# Mutating a minibinder against a Lactobacillus johnsonii adhesive domain

The target was the pectate lyase-like adhesive domain-containing protein of Lactobacillus johnsonii.

Target sequence: MNAIQNGTTTTINVAKNLNLADQTDSTYTETHIKNTCNIVIQSDNPEEKRTIDFSGYSFDMNTQNSVTFKDLNIYARSYWGLVYNAGGYTVDNVNFTGSQLIYTKPSINSTLAFKNTITANSVSFYVGPLDGKTRATQQNGEQQILQFEGGTHQIIFDENSNVTLTTEDANALEIDGGTTTLDVKEG

Starting minibinder: LLDLTILLSFYDDSQRFELPADRRSRITIEEVSPDTFRVRLVQWRGGRRRETVRDIPVDRRRRRRRRRR

Backbone model:
Amino acid sequence: MNAIQNGTTTTINVAKNLNLADQTDSTYTETHIKNTCNIVIQSDNPEEKRTIDFSGYSFDMNTQNSVTFKDLNIYARSYWGLVYNAGGYTVDNVNFTGSQLIYTKPSINSTLAFKNTITANSVSFYVGPLDGKTRATQQNGEQQILQFEGGTHQIIFDENSNVTLTTEDANALEIDGGTTTLDVKEG
Amino acid sequence: LLDLTILLSFYDDSQRFELPADRRSRITIEEVSPDTFRVRLVQWRGGRRRETVRDIPVDRRRRRRRRRR
């Protein structure tokens, strides 16, 4: 059962601001969590965006699984991305600050949907929103927000979306190969 | 107006798109060979469809490599 993932979804309703930095080993830079199900992480109240600092944790979504982030303020410092290798991404009413949000290996195919207001900032460092500590996300500021090394991808900007992607010294999207389609709805 | 800049491969050409809000736009970026990306822009306005296609050369031998996970 653990190797097969067919539409099972784990929903995490975030009821308070969370800081995963206190749970990280001081001797590591990134921790990849391998997932076998679809994941929805959302605020328990759509009118109150909860804050999560994922620190160096990232999610490897095993190409067939999807991830949804909804109604959140997210901080992350994983070098390559908060979410790896998903088949589907939904980002809905999210403020992201960190290194890259999404990274995929050359053979991964995916669909990414942006919904409502999204602000994403790729930065060299940030001040932890809940503990005030400065965290580095990368050493030289050359990170994008979205990186696809190959494969076939579709990015959909919903008609209600308002998306701002900001980087320090790089472009917001890097395509190293494969085929990527961006659908920008009217409005 | 959506102003979008896309980086094709590490440290190669960036492609900039200005996408008006009064129409639907679709951008397809396809690697048609190891050294060429084909960029296709299709726009629909009032039921009319317009398409522009460009081939963009890239030199992968000059690409700086970032550490891969």

All structures and binding outcomes here are computational predictions, and none was measured.

## I6S

I6S left predicted binding unchanged. In the binder's first strand, I6 had rested against the target's L173, I175 and L182, whereas serine held no lasting contact. The binder shifted and its Q15 met the target's T167 and E168, which may have offset the loss. The starting sequence remained the working design.

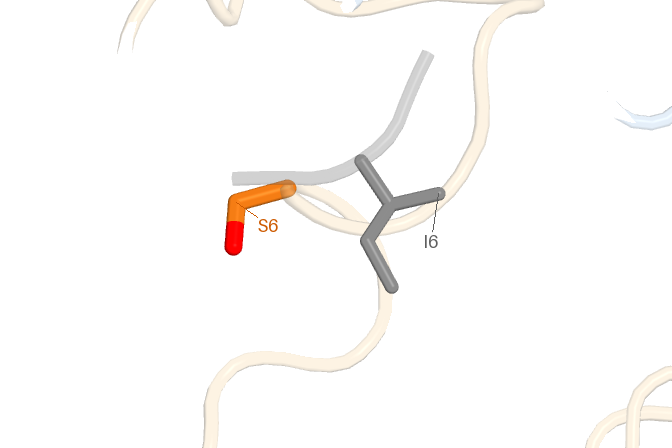
I6S, with the old binder overlaid on the new pose: the old side chain is gray, the new one orange, and target residues, blue in close-ups, are too distant to appear. Each close-up shows one of several predicted models, with close polar atoms joined by dashes; some don't hold up in repeat predictions, and the text doesn't count them.

## R23G+R67L

R23G+R67L was predicted to diminish binding. Both binder arginines lay in loops, R23 grazing the target's V184 and E186, and R67 its Y79 and W80. Their replacements made similarly faint contacts, leaving the decline unexplained.

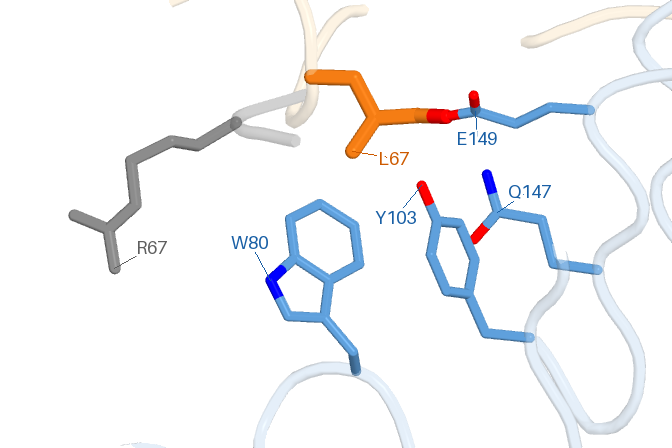
R67L with the target's W80, Y103, Q147 and E149.

## I29L

With I29L, predicted binding was reduced. Like isoleucine, this leucine in the binder's third strand lay against the target's I175 and formed a backbone hydrogen bond with T180. Elsewhere, binder S14 lost its hydrogen bond to target N171. Isoleucine's branch near the backbone may suit this strand position better.

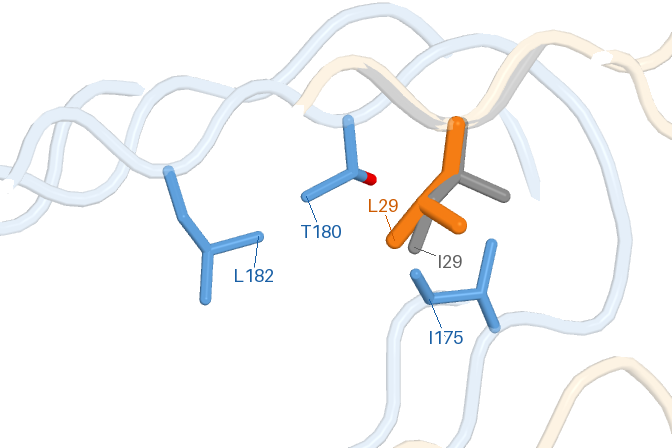
I29L with the target's I175, T180 and L182.

## F37Y

F37Y reduced predicted binding. In the binder's fourth strand, F37 had leaned on the target's G177. Tyrosine added only a hydroxyl, but the variant could not be placed reliably, so the cause was unclear.

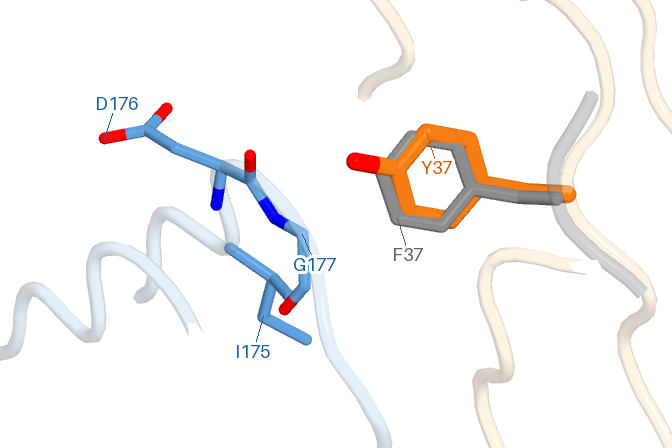
F37Y with the target's I175, D176 and G177.

## S9E+R67L

Predicted binding fell with S9E+R67L. Binder S9 had made a first-strand backbone hydrogen bond with the target's I175; glutamate engaged N171 instead, while binder L67 had no stable partner. The pose moved, separating binder I6 from target L173 and I175. This variant alone could not apportion the loss between its mutations.

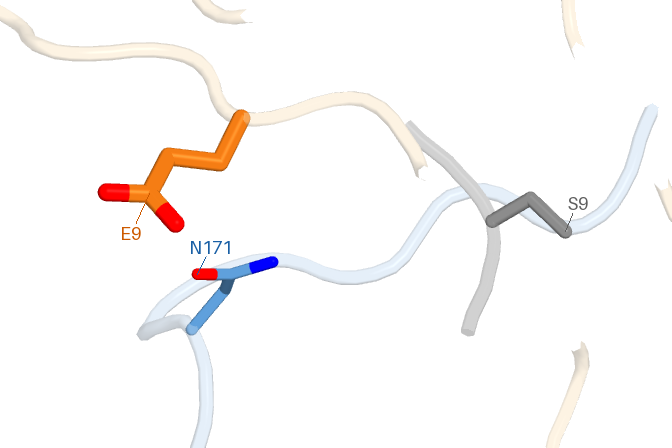
S9E with the target's N171, the old binder overlaid on the new pose.

## E31K

E31K was predicted to diminish binding. In the binder's third strand, E31 had nestled against the target's G177 and G178, hydrogen-bonding to the G178 backbone through both main chain and side chain. Lysine cannot accept a side-chain hydrogen bond as glutamate does, a possible cause, although the variant's placement was too uncertain to tell.

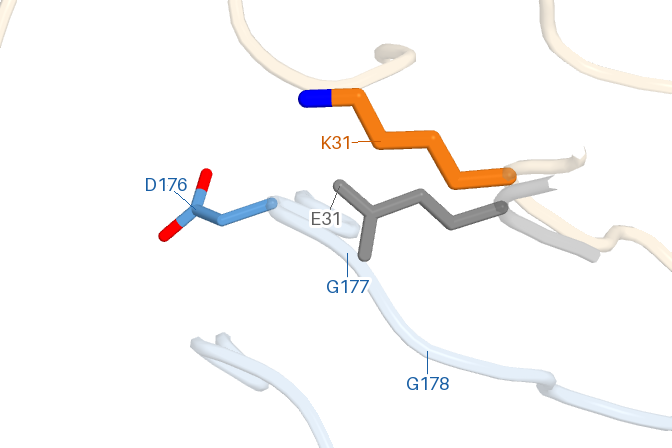
E31K with the target's D176, G177 and G178.

## S9E

S9E alone also reduced predicted binding. Again the binder shifted, trading its backbone bond with the target's I175 for contact with N171, and binder I6 left target L173 and I175. S9E therefore did not need R67L to cause a decline. A long, charged side chain may disturb the strand pairing here.

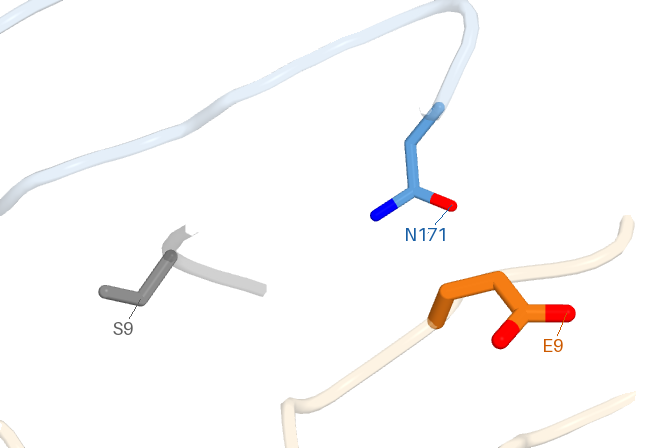
S9E alone with the target's N171, the old binder overlaid on the new pose.

## I6Q+L7I

Predicted binding held steady with I6Q+L7I. Binder I6 gave up its hydrophobic contacts, and position 7 lost both its packing against the target's N171 and E174 and its backbone bonds with L173 and I175. In a shifted pose, binder S14 and Q15 formed backbone bonds with target A172 and T167. As with I6S, an alternative arrangement seemed to compensate.

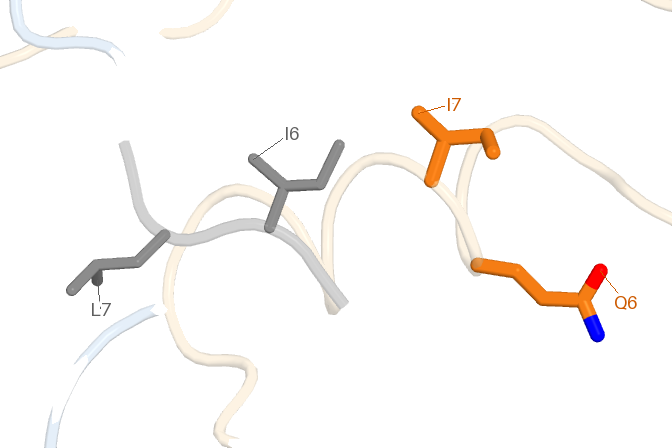
I6Q+L7I, the old binder overlaid on the new pose, with no target residue near enough to draw.

## R24H

R24H diminished predicted binding. In the binder's third strand, R24 had formed a salt bridge with the target's D183, despite lying near the positive K185. Histidine, shorter and mostly neutral, touched and hydrogen-bonded to D183 without that charge pairing. This may have loosened the pose, which shifted and lost target contacts at binder L2 and I6.

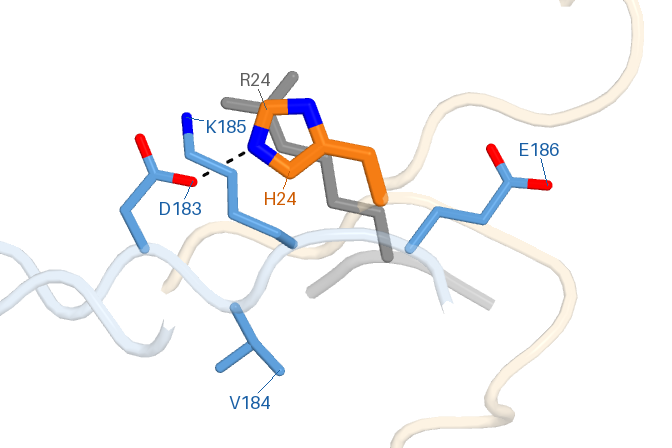
R24H with the target's D183, V184, K185 and E186.

## T28N+I29N

T28N+I29N was predicted to diminish binding sharply, and no dependable pose emerged. Binder T28 had only brushed the target's T179 to T181, while I29 had covered I175. Asparagine is polar and favors strands less than either original residue, so both packing and strand shape may have suffered.

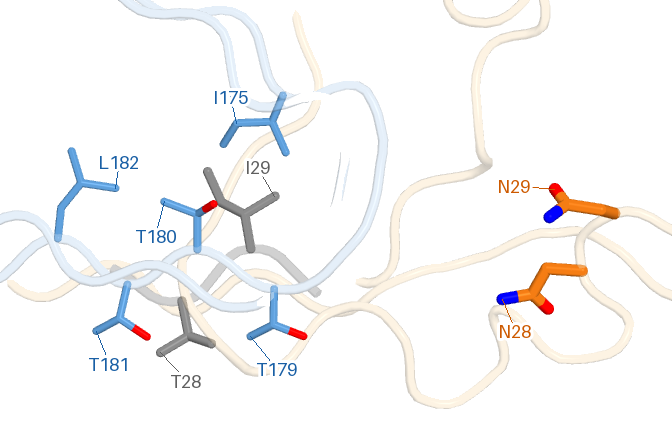
T28N+I29N overlaid on the earlier design's pose, with the target's I175 and T179 to L182.

## I27L

With I27L, predicted binding was greatly improved. In the binder's third strand, leucine kept the backbone hydrogen bond with the target's L182 but lost isoleucine's packing against it. Binder I6 and L19 also lost contact with target L182 and V184, respectively, so the contacts did not explain the gain. This variant became the working design.

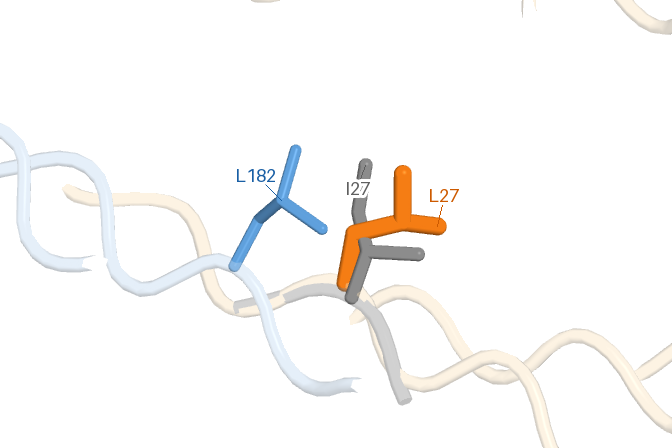
I27L with the target's L182.

## F37Y with L27 in place

On the new working design, F37Y left predicted binding unchanged. Tyrosine preserved the ring's contact with the target's G177 and added a hydrogen bond to its backbone, while binder R64 gained a salt bridge with target E174. The mutation's effect evidently depended on the surrounding sequence, and it was not kept.

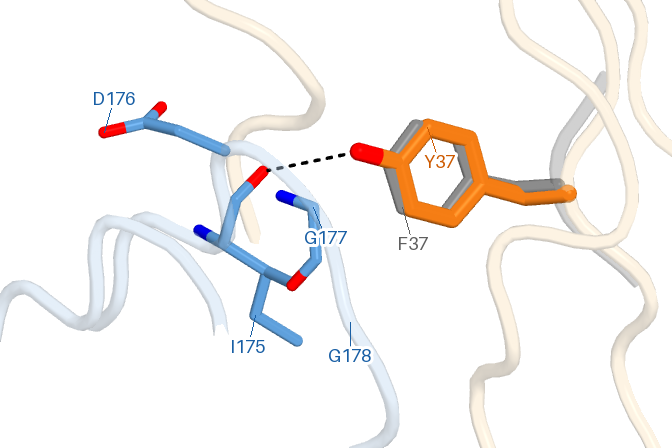
F37Y with the target's I175, D176, G177 and G178.

## L8V+R60P

L8V+R60P was predicted to boost binding. Binder L8 had scarcely reached the target's I175, whereas valine settled against both L173 and I175. Loop position 60 had no regular target partner before or after. The pose shifted, bringing binder L4 onto target F157 and I6 onto L182.

Valine favors strands and plausibly suited this hydrophobic patch, but neither mutation was tested alone. Both joined I27L in the working design.

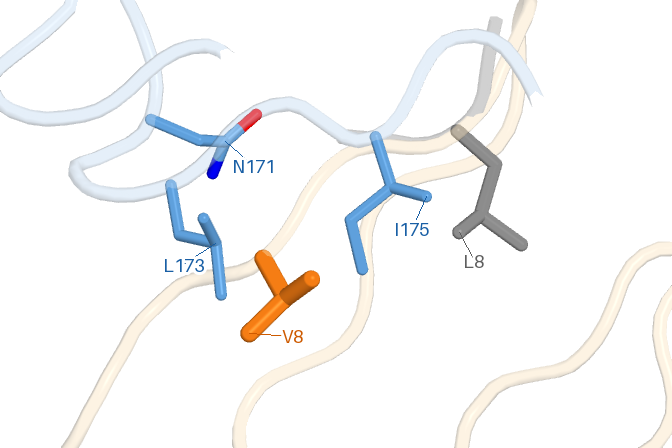
L8V with the target's N171, L173 and I175, the old binder overlaid on the new pose.

## S25A

S25A caused a large drop in predicted binding. This third-strand binder residue kept its backbone bond with the target's V184, while the salt bridge to target D183 passed from binder R24 to R26. These modest changes did not account for so large an effect.

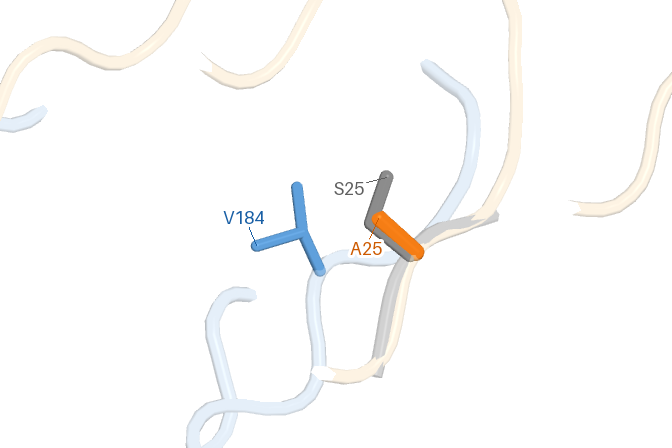
S25A with the target's V184.

## L4F+L7R

Predicted binding was reduced by L4F+L7R. In the binder's first strand, the larger F4 reached the target's V184 as well as F157. Binder R7 retained leucine's contacts with target N171, A172 and L173, adding a hydrogen bond to the A170 backbone. However, binder L27 lost the packing against target L182 that it had in the working design, which may have outweighed the additions.

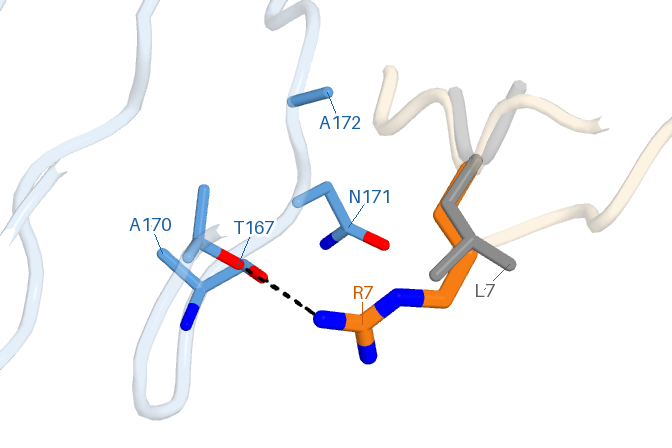
L7R with the target's T167, A170, N171 and A172.

## L27F+I29H

L27F+I29H was predicted to diminish binding severely. Binder L27 and I29 had packed against the target's L182 and I175, with backbone bonds to L182 and T180. Two rigid rings, one polar, may have fitted poorly where aliphatic side chains had sat, but the variant had no trustworthy pose to confirm this.

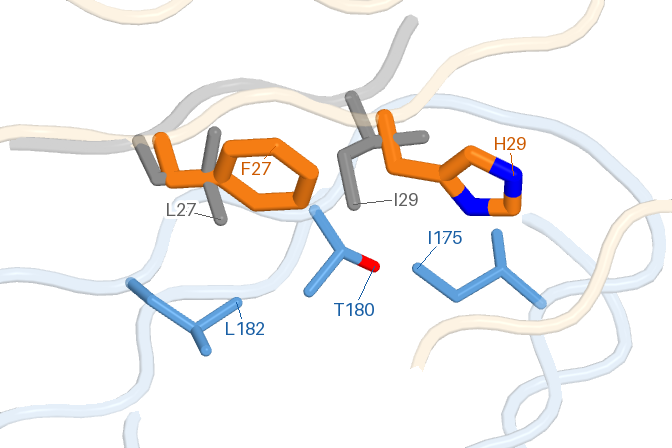
L27F+I29H with the target's I175, T180 and L182.

## L7D+S25A

L7D+S25A left predicted binding about the same. Binder D7 preserved the contact with the target's N171 and the backbone bonds with A172 and L173, while binder A25 still paired with target V184. Binder R26 gained a salt bridge with target D183, and this time R24's was not lost. Aspartate apparently offset the cost of S25A, by an uncertain mechanism. The variant was not adopted.

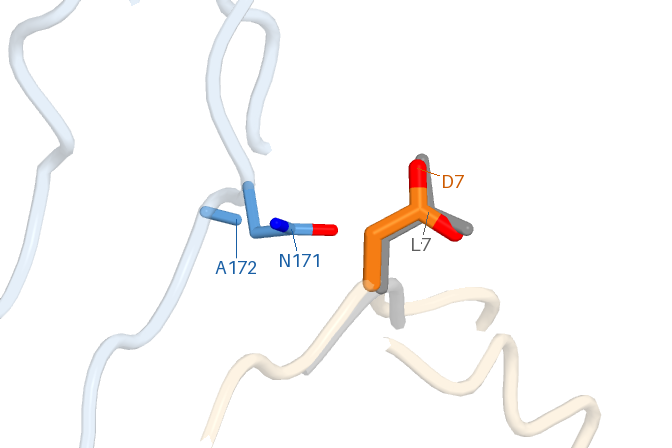
L7D with the target's N171 and A172.

## The resulting design

The best design carried L8V+I27L+R60P. Its predicted binding was greatly improved over the start, and its interface was modelled with confidence.

Final sequence: LLDLTILVSFYDDSQRFELPADRRSRLTIEEVSPDTFRVRLVQWRGGRRRETVRDIPVDPRRRRRRRRR

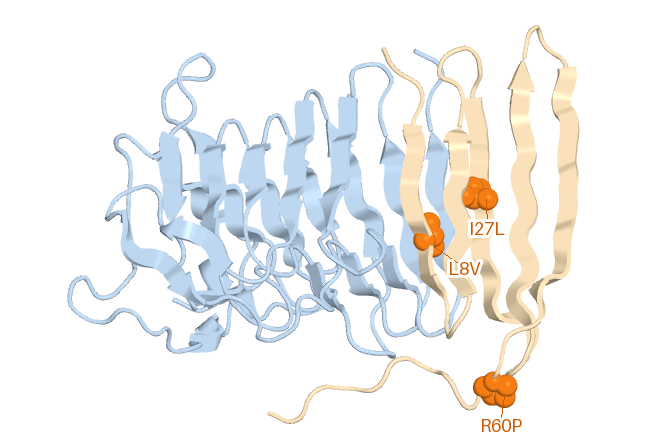
The final complex, with the target pale blue, the binder pale orange and side chains that differ from the start as orange spheres.

## What this target wants from a binder

The predictions favored backbone pairing along two stretches of the target. Binder positions 7 and 9 bonded with target A172, L173 and I175, while positions 25, 27, 29 and 31 bonded with V184, L182, T180 and G178.

Around the target's hydrophobic L173, I175 and L182, they favored aliphatic binder side chains of particular shapes: leucine at 27, isoleucine at 29 and, tested only alongside P60, valine at 8. Toward the edges, they favored keeping small serines at binder positions 9 and 25, arginine at 24 to meet target D183, and glutamate at 31 beside target G178. The binder's arginine tail also reached the target's acidic E142, E149 and E174 and aromatic Y79 and W80, though its contribution was never isolated.

The binder mutations to avoid, by these predictions, were S9E, R24H, I29L, E31K and S25A on its own, along with paired asparagines at 28 and 29 or rings at 27 and 29. Positions 6 and 7 tolerated some polar replacements, sometimes through a change of pose. Extra contacts alone did not guarantee better predicted binding.